# Side-chain swaps in a minibinder for a DUF2267 protein

The target is a DUF2267 domain-containing protein from an unclassified Leptolyngbyaceae organism.

Target sequence: MEIADWDKILQHLHAEAGEKSSLQAIAGFTPKQQSQLQRLLAYVIQVGNPAGPVGWLGVRSHLQTMGFEAGLIDGIGAALKVPQSLDLLMEALDGDVAAIALPKAVSIALLDRKVTPSEDQALSALMAALSQH

Starting minibinder: NGDEDRRRILARLLVEQPAELVVHAILELGGAESEEIVRRVKESPEVRRKFRESHERARRTSDPEEQERLAEEFYEFVIRKDREIAAQ

The predicted pose of the binder on its target:
């Protein structure tokens, strides 16, 4: 148990540390900013899974492995229950939210190796928004 | 295929985004790391210098394959630095 499991413990600690970094940035967000982030990432998940809302437990597991913060994961899960519109999300998108969202959206879009046209559109919108500032 | 999409997205990041966002995205793709390690990679003078070189070369060319090669090279550089710092 002790030595053989040490690598798993270190991986968990590294994930928690990465989660704290994202939590610190997101913790400074207003509720509106947190909602924007959660819904934008939920949109990327929705359009990257053309078979519909399949395997939330599997997606949740992947987000945990990628080091997403637990509160963010729960918020994404809640947002997945509602259809999201990219046009509406980008209409009032906060630049600070976009800066946090882009790295995470890239990770989600590349999770299953193939980037759908709708995922590509969302990433392009985020990159354009960030490049103007 | 999936590798092609990855190279294309990394190339767009390298061309269009600042070092901090590109490095952050690469580290997110590579898996969880501690906040301290992430900060040290982002602040590394070697990583910043490599980014400037790769970014400038990627912006000077219109060849998508060259942009993708530069992005892959930068990706590997960042991952290698991440592993070096994590081993300290």

All structures here are predictions, and every change in binding was computed from those modelled interfaces rather than measured.

## The loops and the end of the first helix

The first variant made the swap E33M in a binder loop, where Glu33 had no lasting contact with the target. Predicted affinity increased, and this variant became the incumbent, the design on which further swaps were built. Met33 found no steady partner either, while the binder shifted and its Leu21 left the target's Pro103. These contacts do not explain the gain.

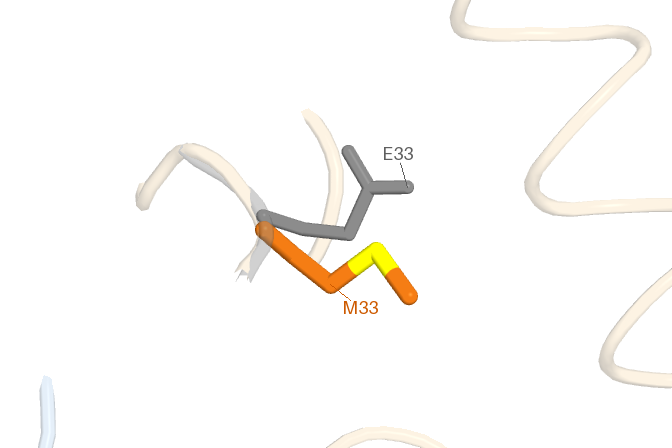
E33M, with the old binder laid onto the new pose and no target residue in range; close-ups show old side chains gray, new ones orange and target residues blue. Only one of the repeated predictions is pictured each time, with dashes for its possible hydrogen bonds; the discussion ignores those that don't recur across predictions.

Next came Q17M and E36R. The binder's Gln17, in the loop after helix 1, lay against the target's Leu102 and Met127 and hydrogen-bonded to the latter's backbone; Glu36 in helix 3 had no partner. The pair was predicted to strengthen binding, and both were kept. In a shifted pose, Met17 gave up the hydrogen bond but added the target's Leu130, while Arg36 stayed free. Methionine plausibly suits this greasy patch better than an amide, though neither swap was tested alone.

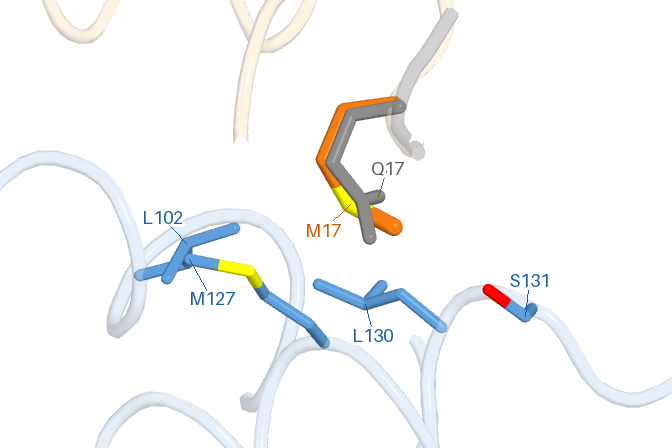
Q17M with the target's Leu102, Met127, Leu130 and Ser131.

E16Q changed a glutamate at the end of helix 1 that only grazed the target's Met127 and Ser131. Predicted affinity fell sharply, and the swap was dropped. The variant could not be placed reliably on the target. Such light contacts do not account for so large an effect.

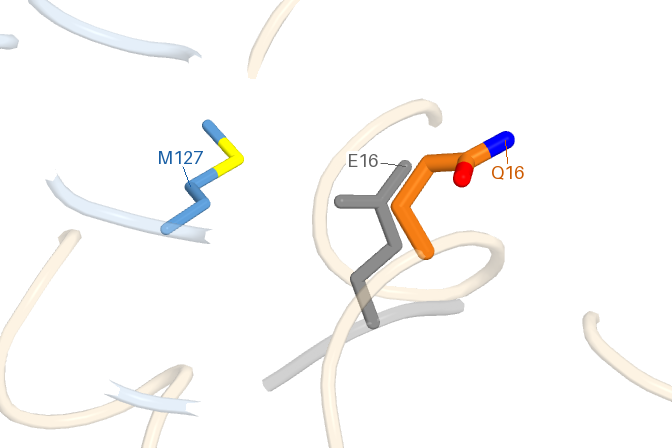
E16Q laid onto the earlier design's pose, beside the target's Met127.

S34D and S44D replaced binder loop serines that made no steady target contact. Predicted affinity held about level, so the incumbent stayed. Neither aspartate engaged the target, which may be why the added charge mattered little, although the binder's Leu21 returned to the target's Pro103.

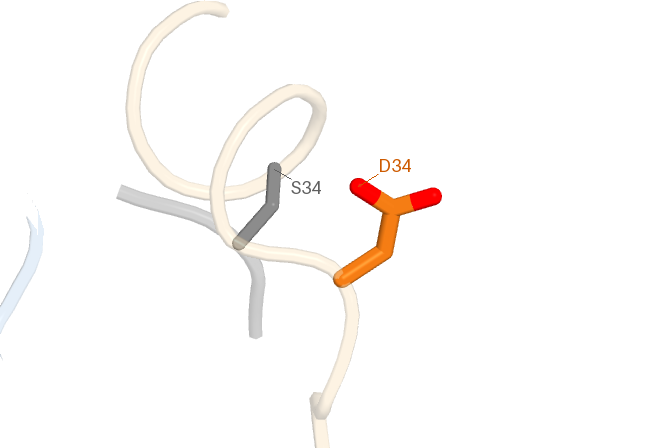
S34D, with no target residue near enough to draw.

## The second helix and its neighbors

One variant combined M17A, L29E and A32G. The binder's Met17 sat on the target's Leu102, Met127 and Leu130, Leu29 in helix 2 rested on the target's Leu110, and Ala32 was free in a loop. The result was a far poorer predicted binder and was discarded. No dependable pose emerged. Shrinking one hydrophobic side chain, charging another and loosening a loop with glycine could each have contributed.

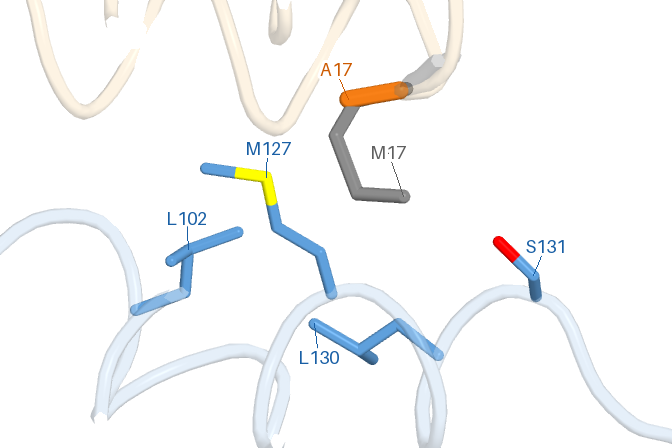
M17A laid onto the earlier design's pose, with the target's Leu102, Met127, Leu130 and Ser131.

L29E appeared again with H24F and F51H. The binder's His24 touched the target's Pro103 and Leu29 its Leu110, while Phe51 in helix 4 had no target contact. This set was expected to hurt binding badly and was not kept. The pose moved: Phe24 reached the target's Leu13 as well as Pro103, Glu29 remained on Leu110, and the binder's Glu20 met the target's Trp6. His51 touched nothing on the target. A carboxylate against leucine is a plausible cost, but the blame cannot be divided.

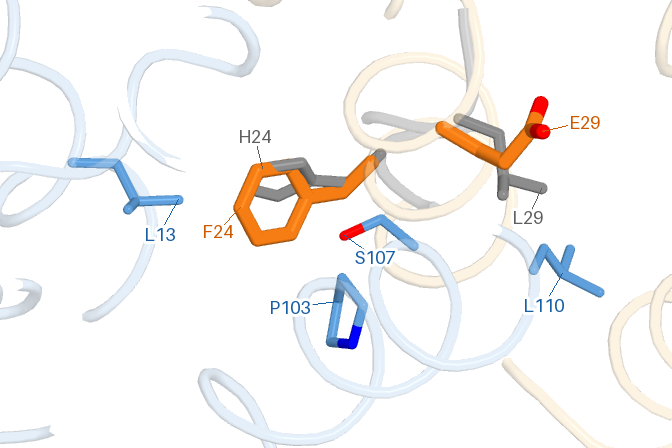
H24F and L29E, with the old binder laid onto the new pose, and the target's Leu13, Pro103, Ser107 and Leu110.

R6Q, E16F and L29V altered the binder's Arg6 and Leu29, both on the target's Leu110, along with Glu16 at the edge of the target's Met127 and Ser131. Predicted affinity dropped steeply, leaving the incumbent in place. The binder's position became uncertain. Shorter side chains may have left Leu110 poorly covered, though replacing Glu16 had already been costly by itself.

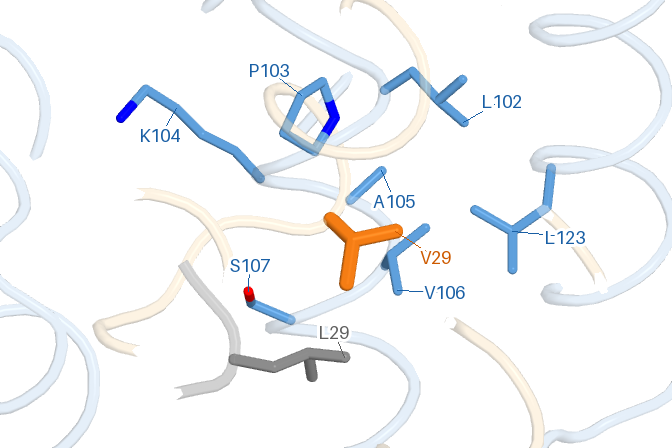
L29V laid onto the earlier design's pose, with target residues including Pro103, Val106 and Ser107.

H24Q came with S34D and I37T. The binder's His24 leaned on the target's Pro103, whereas Ser34 and Ile37 had no steady partners. This was a better predicted binder, and all three swaps entered the incumbent. Gln24 kept the proline contact, and Asp34 and Thr37 stayed clear of the target. With the contacts essentially unchanged, the source of the gain is unclear.

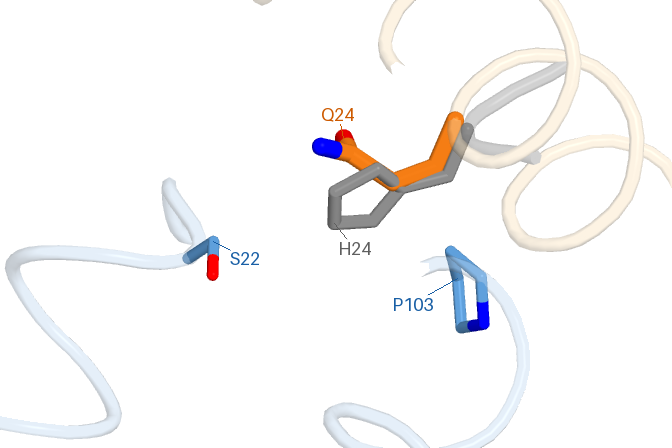
H24Q with the target's Ser22 and Pro103.

## The first and third helices

E35D shortened a helix 3 glutamate that touched and hydrogen-bonded to the target's Ser21. Predicted affinity hardly moved, and Glu35 was retained. Asp35 made the same interactions, and the binder's Arg39 settled against the target's Glu19. Either acid can apparently accept the serine's hydrogen bond.

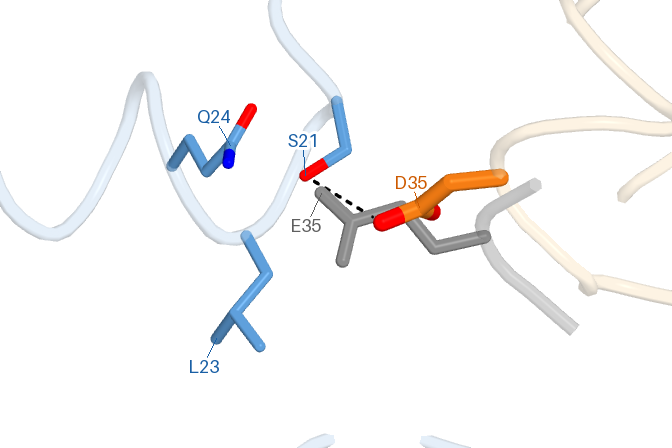
E35D with the target's Ser21, Leu23 and Gln24.

R6E, L13V and L21G were tried together. The binder's Arg6 lay on the target's Leu110, its Leu13 on Leu102, Val106 and Met127, and its Leu21 on Ala99 and Leu130. The combination was predicted to weaken binding greatly and was rejected. It gave no trustworthy arrangement of the complex. Trimming both leucines probably stripped away hydrophobic packing, but the charge reversal may also have mattered.

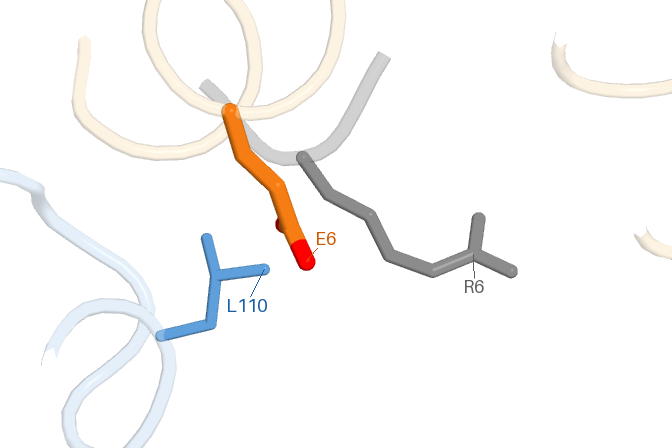
R6E laid onto the earlier design's pose, beside the target's Leu110.

R6N was paired with E43N, changing the arginine on the target's Leu110 and a helix 3 glutamate with no partner. Predicted affinity decreased, so neither was adopted. Asn6 still reached Leu110 and Asn43 stayed free, but the binder's Ile9 lost the target's Val106. Arginine's long aliphatic stem may seat helix 1 better, although the swaps were not separated.

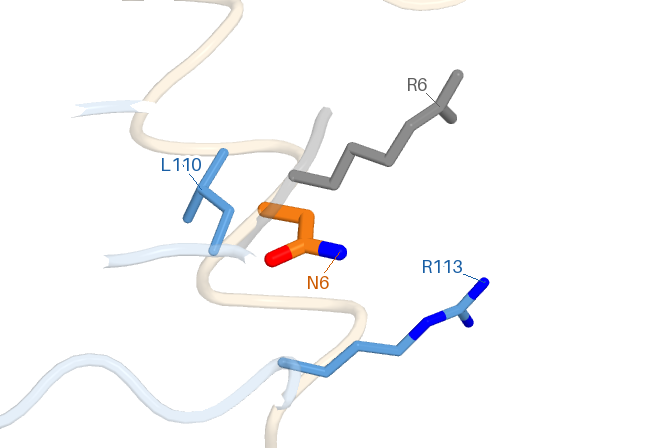
R6N with the target's Leu110 and Arg113.

## Along the second helix and the loop beyond

Another variant carried L29E, M33L and K42L. The binder's Leu29 rested on the target's Leu110, Met33 by now lay against the target's Gly67, and Lys42 was unengaged. These swaps were expected to hurt binding and were set aside. In a shifted pose, Glu29 only brushed the target's Ser107 and Leu110, and Leu33 skimmed its Met66. The binder's Leu42 found the target's Leu10, Pro18 and Leu21 found its Trp6, and Gln24 its Leu13. The new packing seemingly failed to repay what was lost.

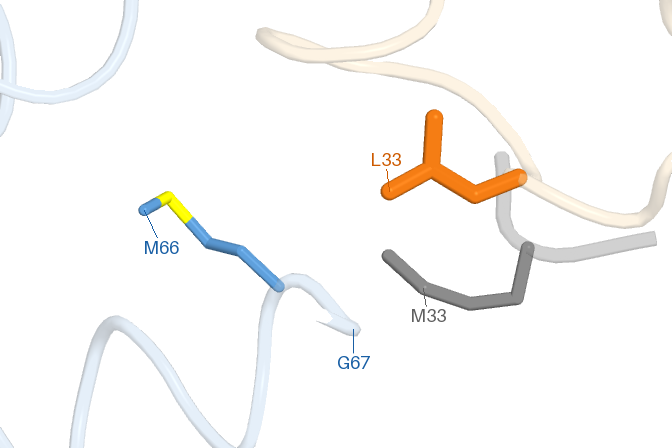
M33L, with the old binder laid onto the new pose, and the target's Met66 and Gly67.

E20D shortened a helix 2 glutamate that had no steady target contact. The modelled affinity was essentially unchanged, and the incumbent stood. Asp20 was equally unengaged, as might be expected of a conservative swap outside the contact surface.

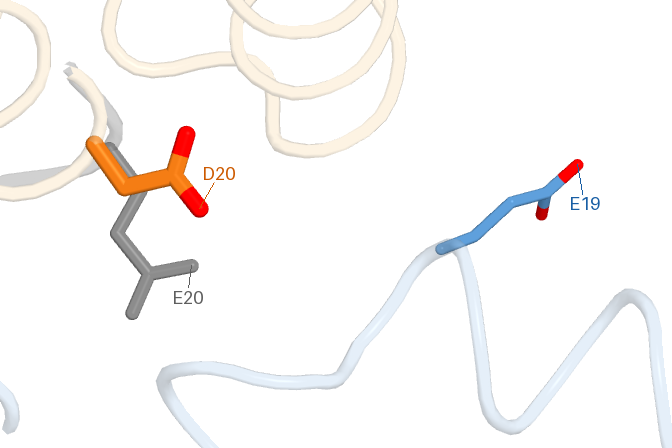
E20D near the target's Glu19.

E28R and E35Y replaced the binder's Glu28, which formed a salt bridge with the target's Lys104, and Glu35, hydrogen-bonded to the target's Ser21. A large decrease in predicted affinity ruled the pair out. Arg28 touched the target's Pro103 and bonded to its Met66 backbone, but put positive charge beside Lys104; Tyr35 merely grazed the target's Ala15. As the pose shifted, the binder's Arg39 formed a salt bridge with the target's Glu19 and Leu29 gained Val106, while Ile9 and Leu21 lost the target's Val106 and Leu130, respectively. Trading attraction for repulsion probably hurt, as may losing the serine bond.

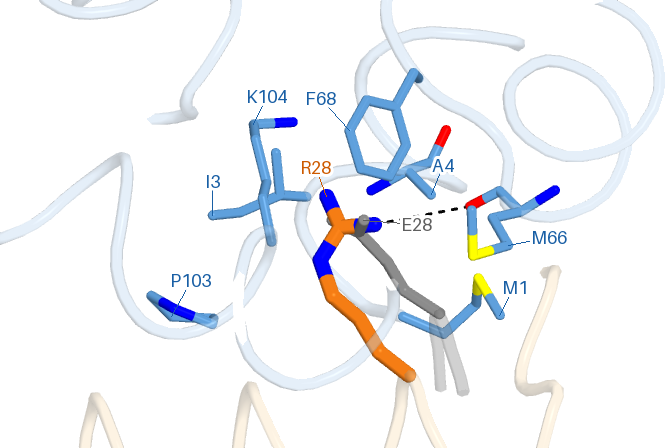
E28R with target residues including Met66, Pro103 and Lys104.

L29D, on its own, replaced the binder leucine resting on the target's Leu110. It was predicted to weaken binding severely and was not carried forward. Asp29 scarcely reached the target's Ser107 and Leu110, although the binder's Glu28 picked up the target's Met66. A short, charged side chain is likely a poor cover for leucine, which fits the predicted losses in every variant containing L29E.

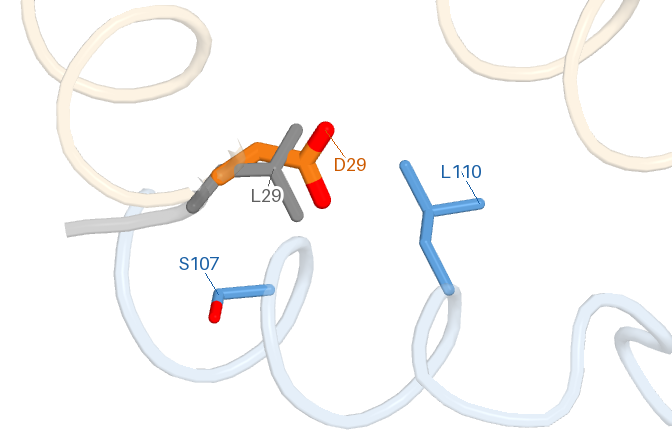
L29D with the target's Ser107 and Leu110.

E20Y, L29Y and M33A changed the binder's unpartnered Glu20, its Leu29 on the target's Leu110, and its Met33 on the target's Gly67. Predicted affinity came out about the same, and the incumbent remained. Tyr29 covered Leu110 and made a backbone hydrogen bond with the target's Ser107, Tyr20 met the target's Glu19, and Ala33 lost contact. The backbones of the binder's Gly2 and the target's Arg113 also hydrogen-bonded. An aromatic ring seems acceptable at position 29, though gains and losses may have cancelled.

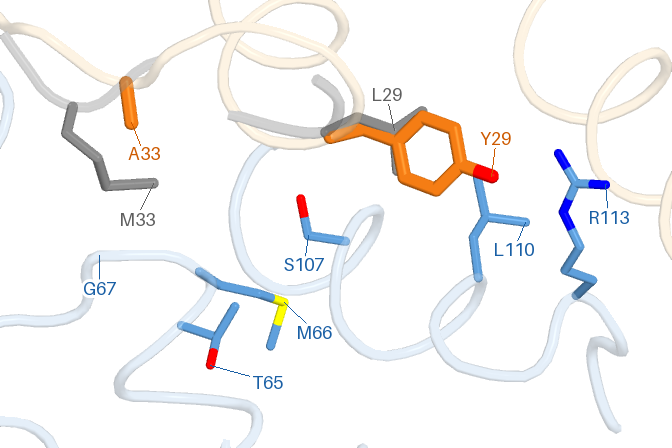
L29Y and M33A with target residues including Gly67, Ser107 and Leu110.

## What this target wants from a binder

The best design carried Q17M, H24Q, E33M, S34D, E36R and I37T. It was a far better predicted binder than the start, with a confidently modelled interface.

Final minibinder: NGDEDRRRILARLLVEMPAELVVQAILELGGAMDERTVRRVKESPEVRRKFRESHERARRTSDPEEQERLAEEFYEFVIRKDREIAAQ

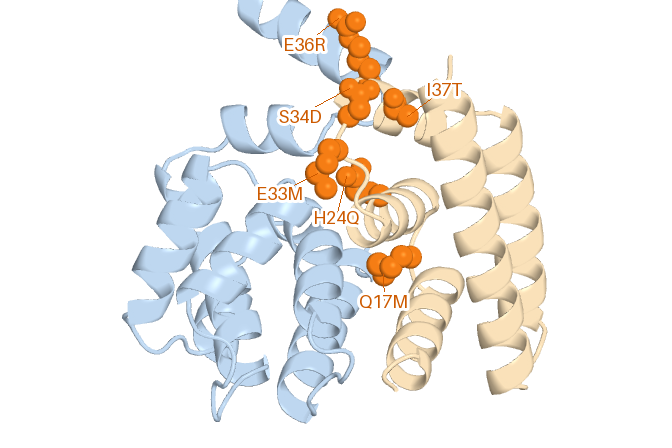
The final complex, with the target pale blue, the binder pale orange and side chains that differ from the start as orange spheres.

The predictions favor substantial hydrophobic side chains at binder positions 9, 13, 17 and 21, covering the target's Ala99, Leu102, Val106, Met127 and Leu130. The target's Leu110 appears to want leucine, or perhaps tyrosine, at binder position 29, with the long Arg6 alongside. The binder's Gln24 and Ala25 fit against the target's Pro103, and methionine was preferred to glutamate at position 33.

Polar contacts complete the modelled interface. Acids suit binder position 28, facing the target's Lys104, and position 35, facing its Ser21. The binder's Arg8 and Arg12 pair with the target's Asp120, Arg12 also bonds to its Ser124, and Asp5 bonds to its Val115 backbone, though these residues, like Ile9 and Ala25, were never swapped.

The clearest things to avoid, according to the predictions, are an acid at binder position 29 and the replacement of Glu16, even by glutamine. Variants with several swaps also argue against shrinking the binder's hydrophobic contact residues, shortening its Arg6, or placing positive charge next to the target's Lys104.